Designing a nanobody against a death-on-curing family toxin

The target is a type II toxin-antitoxin system death-on-curing family toxin from a Gemmatimonadota bacterium.

Target sequence, possibly one domain of the protein: MLGVRDADALEAVLVRARQKWHYDADADLAGLAAAYGFGLATAHPFNDGNKRIALLTMAVFLGLNGKALDATEPELVQVITALAAGSLKEPQLAAWVRDHMVRLSL

Starting nanobody, numbered sequentially rather than by an antibody scheme: QVQLVESGGGLVQAGGSLRLSCAASGSTSGDVVFGWYRQAPGKQRELVAVIIVPSLNMYADSVEGRSTISSDNAKNTVYLQLSSLKPEDTAVYYCNAFALESFDSTDPLAYWGQGTQVTVSS

Backbone model:
């Protein structure tokens, strides 16, 4: 069941990503997606499903901007597990997104 | 099997508002994520809005500030409220749903409705 465990943590993640979009001249789509993914995976704002919601939010953000992730399910699991364990940091996640981001074709 | 039926489209003057509805029926084995897409004549289908969980909604820049996605779980219905409509918003609007239990649940072709036409006259 997908309930909010920490509403302040959720809001902080979302605000930080929006501020990055508005005030960081070097922000790109991959960096913004990584801000969402890293924030959600590490702040743990939901009772359950934080890793899955982090991946989904990254994909949805990219999709709203005409992009998709070109990665296999095992690659996605590996990335988000490394984020949750602390062995992959936000800049490395952004680099991974840049390497796997493709144009969305619907 | 999940069936999605869109409604609420129609002809509206520029500056007007419409509320689109997506009624879901059938059964799923888990939580479902809903999104709205649109396709204008001669253009590719584009993602407009997604409700990931009730507290986490995201919008395309083209409708940000002019649209609200919401849900009524008691009615198994998702809404897209559109306001300040422009001729550029003219399109067939589609509801989409996919199961949250898969890491591939971002596939926009999981379950689709038939679409509802929105026409904005100038």
């Amino acid at each position: 069941m997908l309930g909010v465990r920490d509403a302040d943590a959720l809001e902080a993640v979302l605000v930080r990503a929006r501020q990055k979009w508005h005030y960081d001249a070097d922000a790109d789509l991959a960096g913004l997606a990584a801000a969402y993914g890293f924030g959600l995976a590490t702040a743990h704002p939901f009772n359950d499903g934080n890793k899955r919601i982090a991946l989904l939010t990254m994909a949805v953000f990219l999709g709203l901007n005409g992009k998709a992730l070109d990665a296999t399910e095992p690659e996605l699991v590996q990335v988000i597990t490394a984020l949750a364990a602390g062995s992959l940091k936000e800049p490395q996640l952004a680099a991974w997104v840049r390497d796997h981001m493709v144009r969305l074709s619907l | 099997q999940v069936q999605l039926v869109e409604s609420g489209g129609g002809l509206v003057q520029a500056g007007g508002s419409l509320r689109l509805s997506c009624a879901a029926s059938g059964s799923t084995s888990g939580d479902v994520v809903f999104g709205w897409y649109r396709q204008a004549p001669g253009k590719q289908r584009e993602l407009v809005a997604v409700i990931i969980v009730p507290s986490l909604n995201m919008y395309a820049d083209s409708v940000e500030g002019r649209s609200t996605i919401s849900s009524d779980n008691a009615k198994n219905t998702v809404y897209l409220q559109l306001s300040s409509l422009k001729p550029e918003d003219t399109a067939v609007y589609y509801c989409n749903a996919f199961a949250l239990e898969s890491f591939d649940s971002t596939d926009p072709l999981a379950y689709w409705g038939q679409g509802t036409q929105v026409t904005v006259s100038s």

All structures and binding effects described here are computed predictions, and nothing has been measured.

Round 1 makes the substitution D104→F in the binder's CDR3, where the aspartate has no lasting contact with the target. Predicted affinity increases, and this becomes the running best. The phenylalanine finds no consistent partner either, so contacts do not explain the gain.

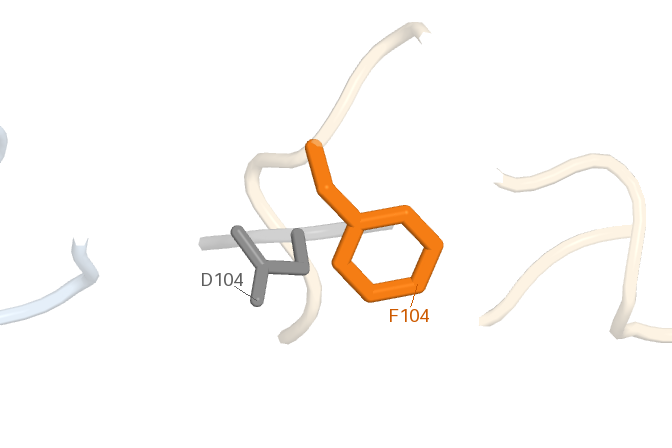
D104→F, with the old binder overlaid on the new pose and no target residue near enough to draw; close-ups show old side chains in gray, new ones in orange and target residues in blue. Here and below, any dashes link polar atoms that lie close in one sampled model; the text follows the consensus of the predictions, so the two can differ.

Round 2 tries S55→A/F98→Y. In CDR2, S55 grazes target V4 and L10, while F98 in CDR3 rests against target L56. The design ranks lower. Alanine remains at the margin, tyrosine loses hold of target L56, and framework contacts with target G63 and L106 disappear. The added hydroxyl may suit this nonpolar patch poorly, though either substitution could be responsible.

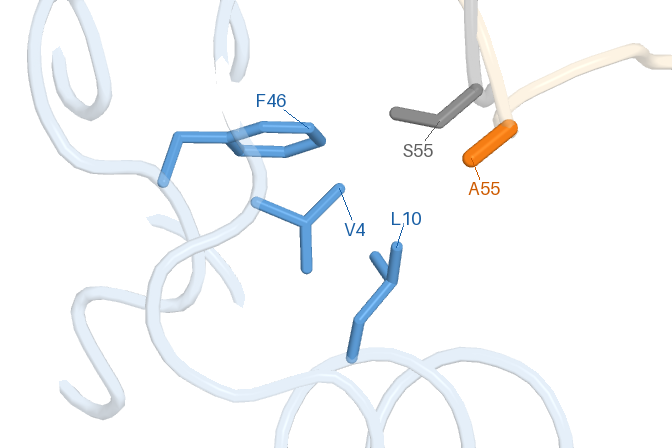
S55→A beside target V4, L10 and F46.

Round 3 combines G30→D/V32→T/S55→D/L100→I. The CDR1 residues G30 and V32 have no regular partners, S55 skims target V4 and L10, and L100 lies against target R52. The modelled interaction gets stronger, and all four carry forward. D30 forms a backbone hydrogen bond with target R52, D55 settles against target V4, and I100 meets target L56, while T32 stays free. Binder F103 and F104 also reach target V60 and A59. These additions plausibly outweigh a new approach between two negative charges, binder E101 and target E73, but no single substitution can take the credit.

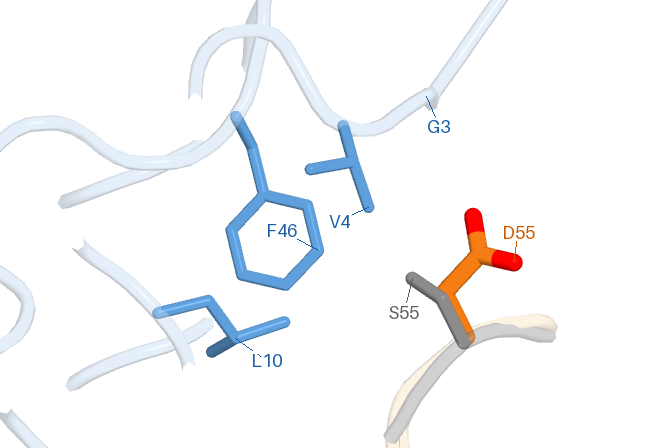
S55→D near target G3, V4, L10 and F46.

Round 4 tests I100→V/D107→G in CDR3. I100 touches target L56, and D107 has no persistent contact. This is a better predicted binder and becomes the running best. Neither new residue holds onto the target, but their neighbours rearrange. Binder F98 gains target A59 and V60 as F103 lets them go, and binder E101 moves away from target E73 and onto target L56. The benefit probably comes from a better seated loop with less charge repulsion.

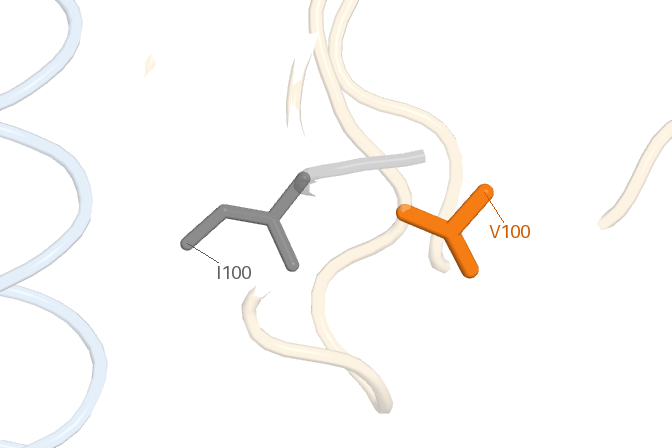
I100→V, with the old binder overlaid on the new pose and no target residue near enough to draw.

Round 5 introduces V50→I, at a CDR2 residue that sits against target V60. Predicted affinity decreases sharply. Isoleucine still reaches V60, but the nanobody repositions and loses framework contacts with target G63 and L106. There seems to be no room here for even one more carbon.

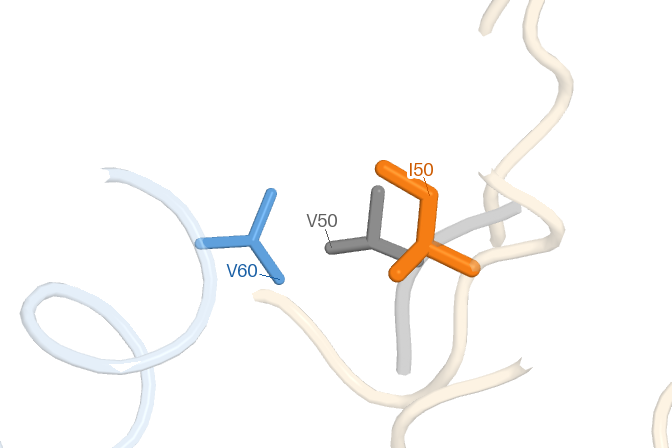
V50→I next to target V60.

Round 6 pairs D55→L/M58→L in CDR2. D55 leans on target V4, and M58 nestles among target Y36, T57, V60 and F61. The result is a poorer predicted binder. Binder L55 only brushes the target, L58 trades target T57 for L64, and binder L56 loses target F46. Branched leucine may fill this pocket less well than flexible methionine, although the two changes cannot be separated.

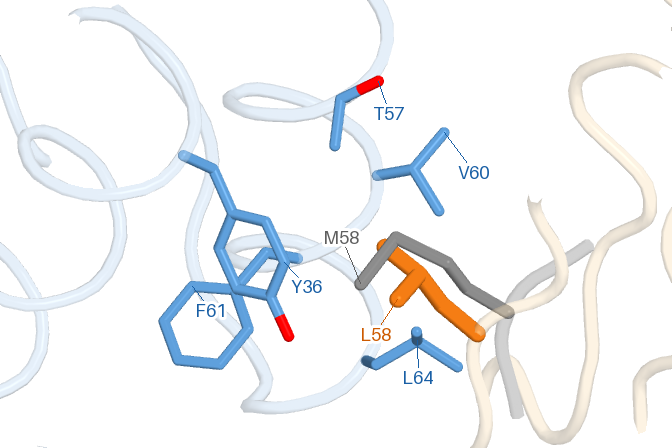
M58→L among target Y36, T57, V60, F61 and L64.

Round 7 makes M58→L/P108→L, changing the same pocket methionine and a CDR3 proline that contacts target L106. The modelled interaction gets much weaker. L58 again swaps target T57 for L64, L108 has no stable partner, and the binder docks differently. Losing proline's rigidity and its contact may add to any cost at position 58.

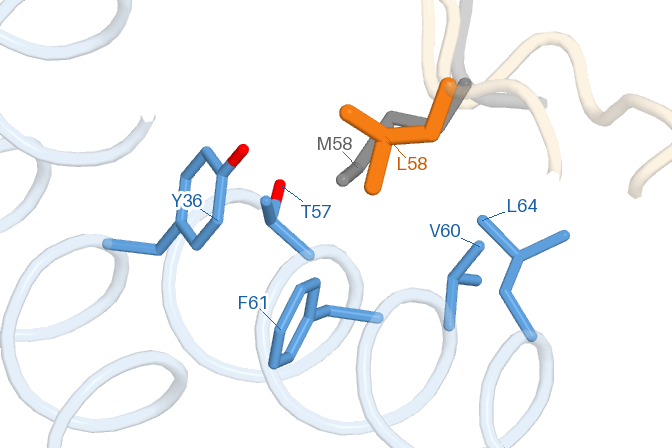
M58→L with target Y36, T57, V60, F61 and L64.

Round 8 tries M58→S alone, replacing the side chain that spans target Y36, T57, V60 and F61. It ranks far lower. The complex can no longer be modelled reliably, so no new contacts can be assigned. A small polar serine presumably leaves this largely hydrophobic pocket unfilled.

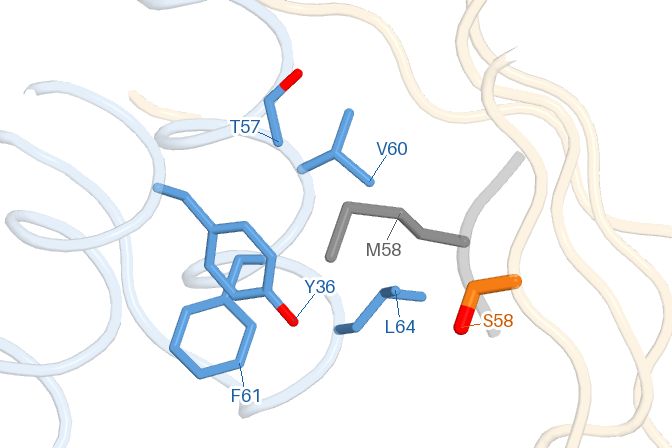
M58→S and target Y36, T57, V60, F61 and L64.

Round 9 makes Y59→F, at a CDR2 residue that only skims target L64. Predicted affinity is essentially unchanged, and the running best stays. Phenylalanine makes the same glancing contact, which suggests the hydroxyl contributes little.

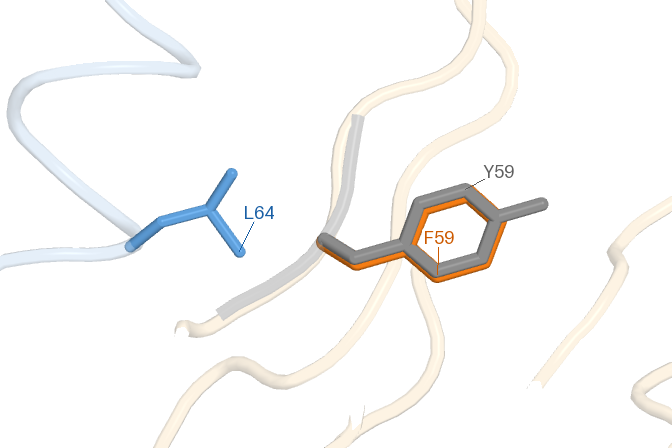
Y59→F near target L64.

Round 10 tests M58→L/E101→G. M58 fills its pocket, while E101 in CDR3 lies along target R52 and L56 and has a backbone hydrogen bond with R52. Predicted affinity decreases. L58 repeats its exchange of target T57 for L64, glycine keeps none of the glutamate's contacts, and binder F98 and F104 both lose partners. A looser loop may contribute, but leucine at 58 has now appeared in three lower-ranking designs, though never alone.

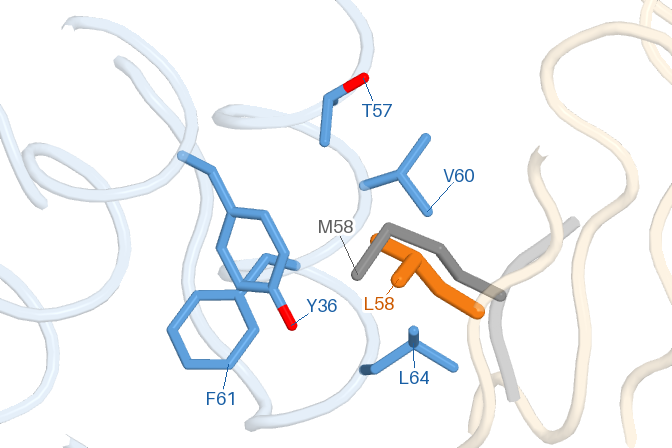
M58→L surrounded by target Y36, T57, V60, F61 and L64.

Round 11 combines V50→K/D55→E/Y59→K/F104→E. The first three touch target V60, V4 and, faintly, L64, respectively. In the running best, F104 sits against target L55, E73 and V77. This is a much poorer predicted binder. The first three positions keep their partners, but E104 has none. Likely costs are a long, charged lysine against nonpolar target V60 and an acid replacing a ring beside acidic target E73, in unknown proportions.

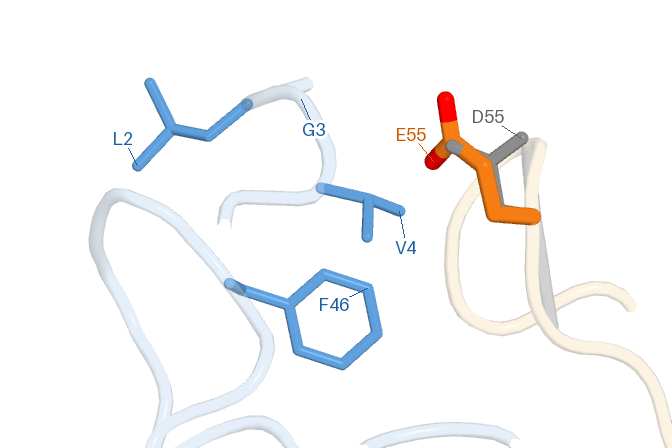
D55→E beside target L2, G3, V4 and F46.

Round 12 makes I52→V in CDR2, where isoleucine contacts target L56, T57 and V60. The design ranks about level and is not carried forward. Valine gives up T57 but keeps the two hydrophobic partners, and binder F98 and F103 pick up target L56. A slightly smaller branched side chain appears sufficient.

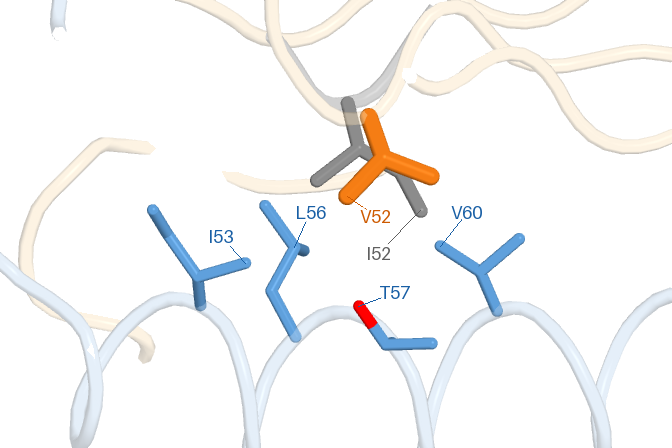
I52→V facing target I53, L56, T57 and V60.

Round 13 tries I52→M against the same target trio of L56, T57 and V60. The modelled interaction gets weaker. Methionine reaches all three, and binder D31 gains a salt bridge with target R52, but contacts with target I53, A59 and L106 are lost elsewhere. The longer, unbranched chain may disturb the fit of its neighbours.

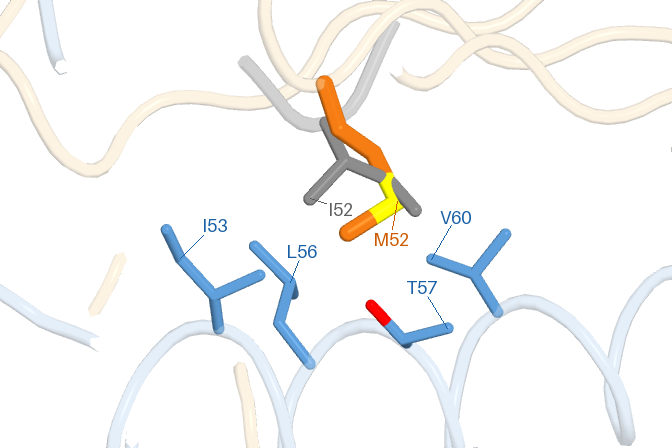
I52→M facing target I53, L56, T57 and V60.

Round 14 puts I52→P at that same contact with target L56, T57 and V60. Predicted affinity decreases steeply. Proline keeps only target L56, the nanobody changes position, and binder L56 and F98 lose target F46, A59 and V60 between them. Proline's constrained backbone and missing amide hydrogen probably distort CDR2.

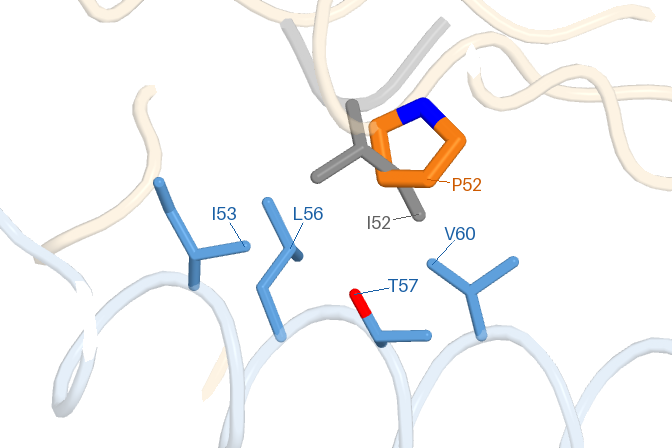
I52→P facing target I53, L56, T57 and V60.

Round 15 makes E101→D, shortening the residue that lies along target R52 and L56. The modelled interaction holds about steady, and the running best remains. The aspartate makes no regular contact, but in an altered pose binder D31 takes over the backbone hydrogen bond with target R52. That may compensate, and it suggests the glutamate's contacts are replaceable.

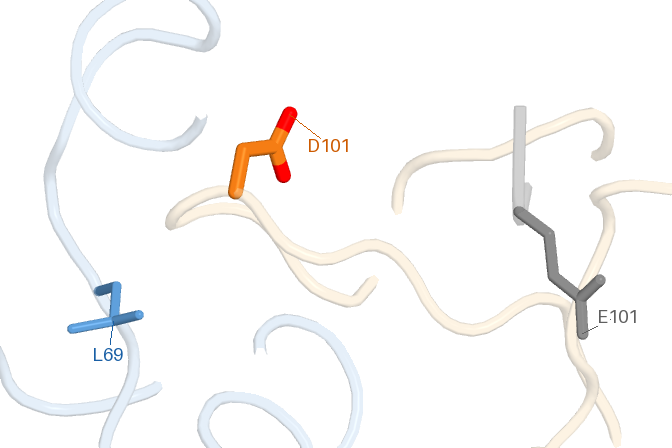
E101→D near target L69, with the old binder overlaid on the new pose.

Round 16 tests F103→D, at a CDR3 residue in only marginal contact with target E73. It ranks much lower. Aspartate just grazes target V77, the binder reorients, and binder E101 and P108 lose target L56 and L106. The ring's slight contact does not explain so large a drop. It may support the loop's shape, or a negative charge may be unwelcome near target E73.

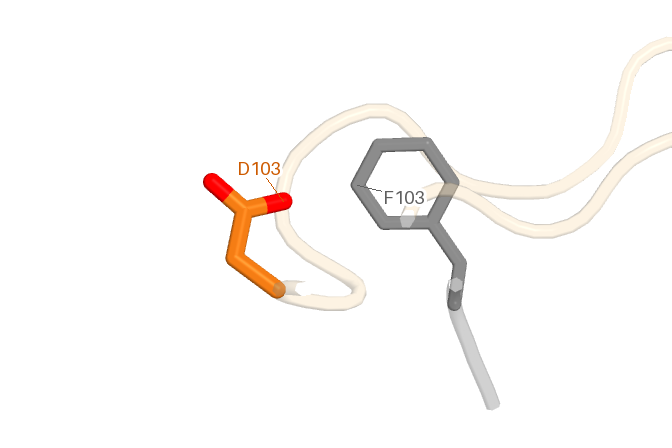
F103→D, with the old binder overlaid on the new pose and no target residue near enough to draw.

Round 17 combines V33→A/F98→Y/F103→I/F104→W. V33 in CDR1 touches target L56, F98 covers target A59 and V60, F103 skims target E73, and F104 meets target L55, E73 and V77. The outcome is a poorer predicted binder. W104 hydrogen bonds to target E73 and reaches target L76, and I103 finds target R52 and L55. However, A33 scarcely reaches target L56, and Y98 trades target A59 for L56. A looser fit on that central helix may outweigh the gains at the edge.

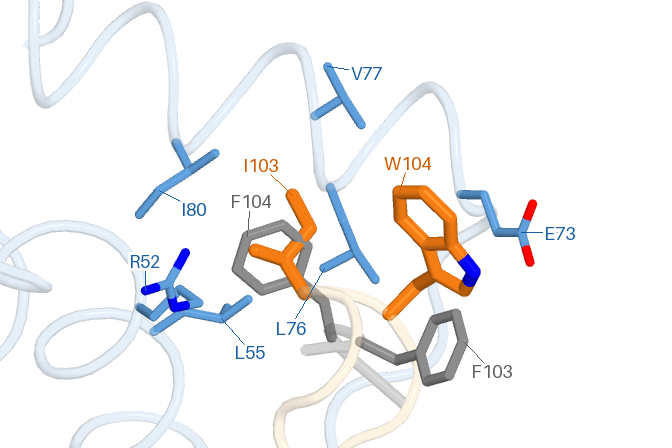
F104→W and F103→I with target R52, L55, E73, L76, V77 and I80.

Round 18 tries D55→N/L56→A in CDR2. D55 rests on target V4, and binder L56 lies against target L14 and F46. The modelled interaction gets far weaker. Asparagine has no lasting partner, alanine only brushes target L10, and the nanobody sits differently, losing contacts with target T57, A59 and V60. Removing a hydrophobic anchor is the likelier cause, though it is not tested alone.

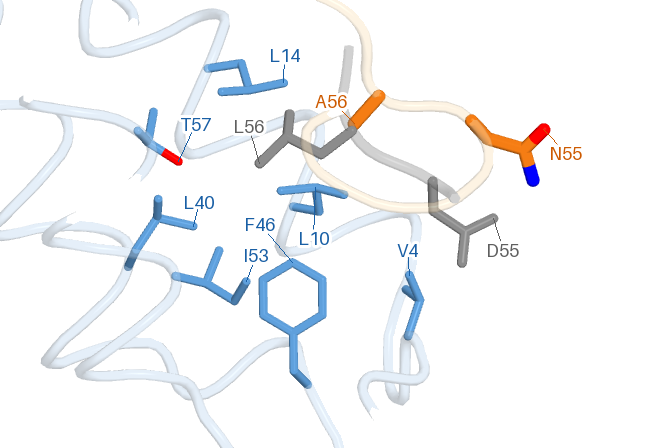
L56→A and D55→N with target V4, L10, L14, L40, F46, I53 and T57.

The best design overall comes from round 4. It carries G30→D/V32→T/S55→D/L100→V/D104→F/D107→G and is a far better predicted binder than the start, with a confidently modelled interface.

Final sequence: QVQLVESGGGLVQAGGSLRLSCAASGSTSDDTVFGWYRQAPGKQRELVAVIIVPDLNMYADSVEGRSTISSDNAKNTVYLQLSSLKPEDTAVYYCNAFAVESFFSTGPLAYWGQGTQVTVSS

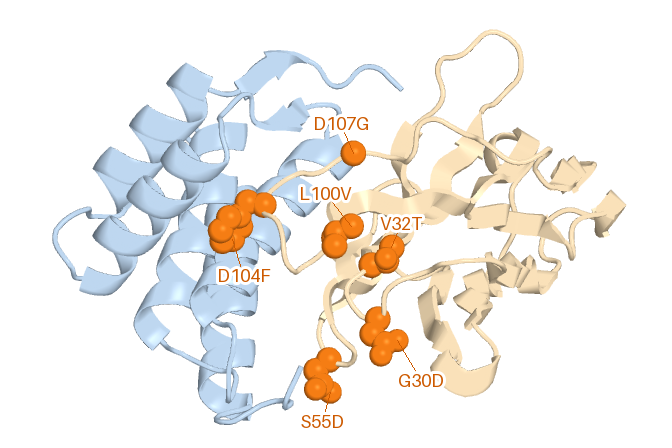
The final complex, with the target in pale blue, the binder in pale orange and side chains that differ from the start as orange spheres.

The predictions favor a close hydrophobic fit along the target helix bearing L56, T57, A59 and V60. On the binder, that means methionine at 58 for the pocket by target Y36 and F61, valine at 50, and isoleucine or valine at 52. With less certainty, because they change only in combinations, they favor keeping V33 and F98 on that helix, leucine at 56 against target L14 and F46, and P108 beside target L106, which framework Y37 and R45 also hold. In CDR3 they favor phenylalanine over an acid at both 103 and 104, near target E73, while Y59→F and E101→D are tolerated.

The changes to avoid, as modelled, are extra bulk at 50, methionine or proline at 52, a small polar residue at 58, and added negative charge near target E73. A new salt bridge with target R52 is no guarantee of progress, since it appears in several lower-ranking designs that give up hydrophobic contacts.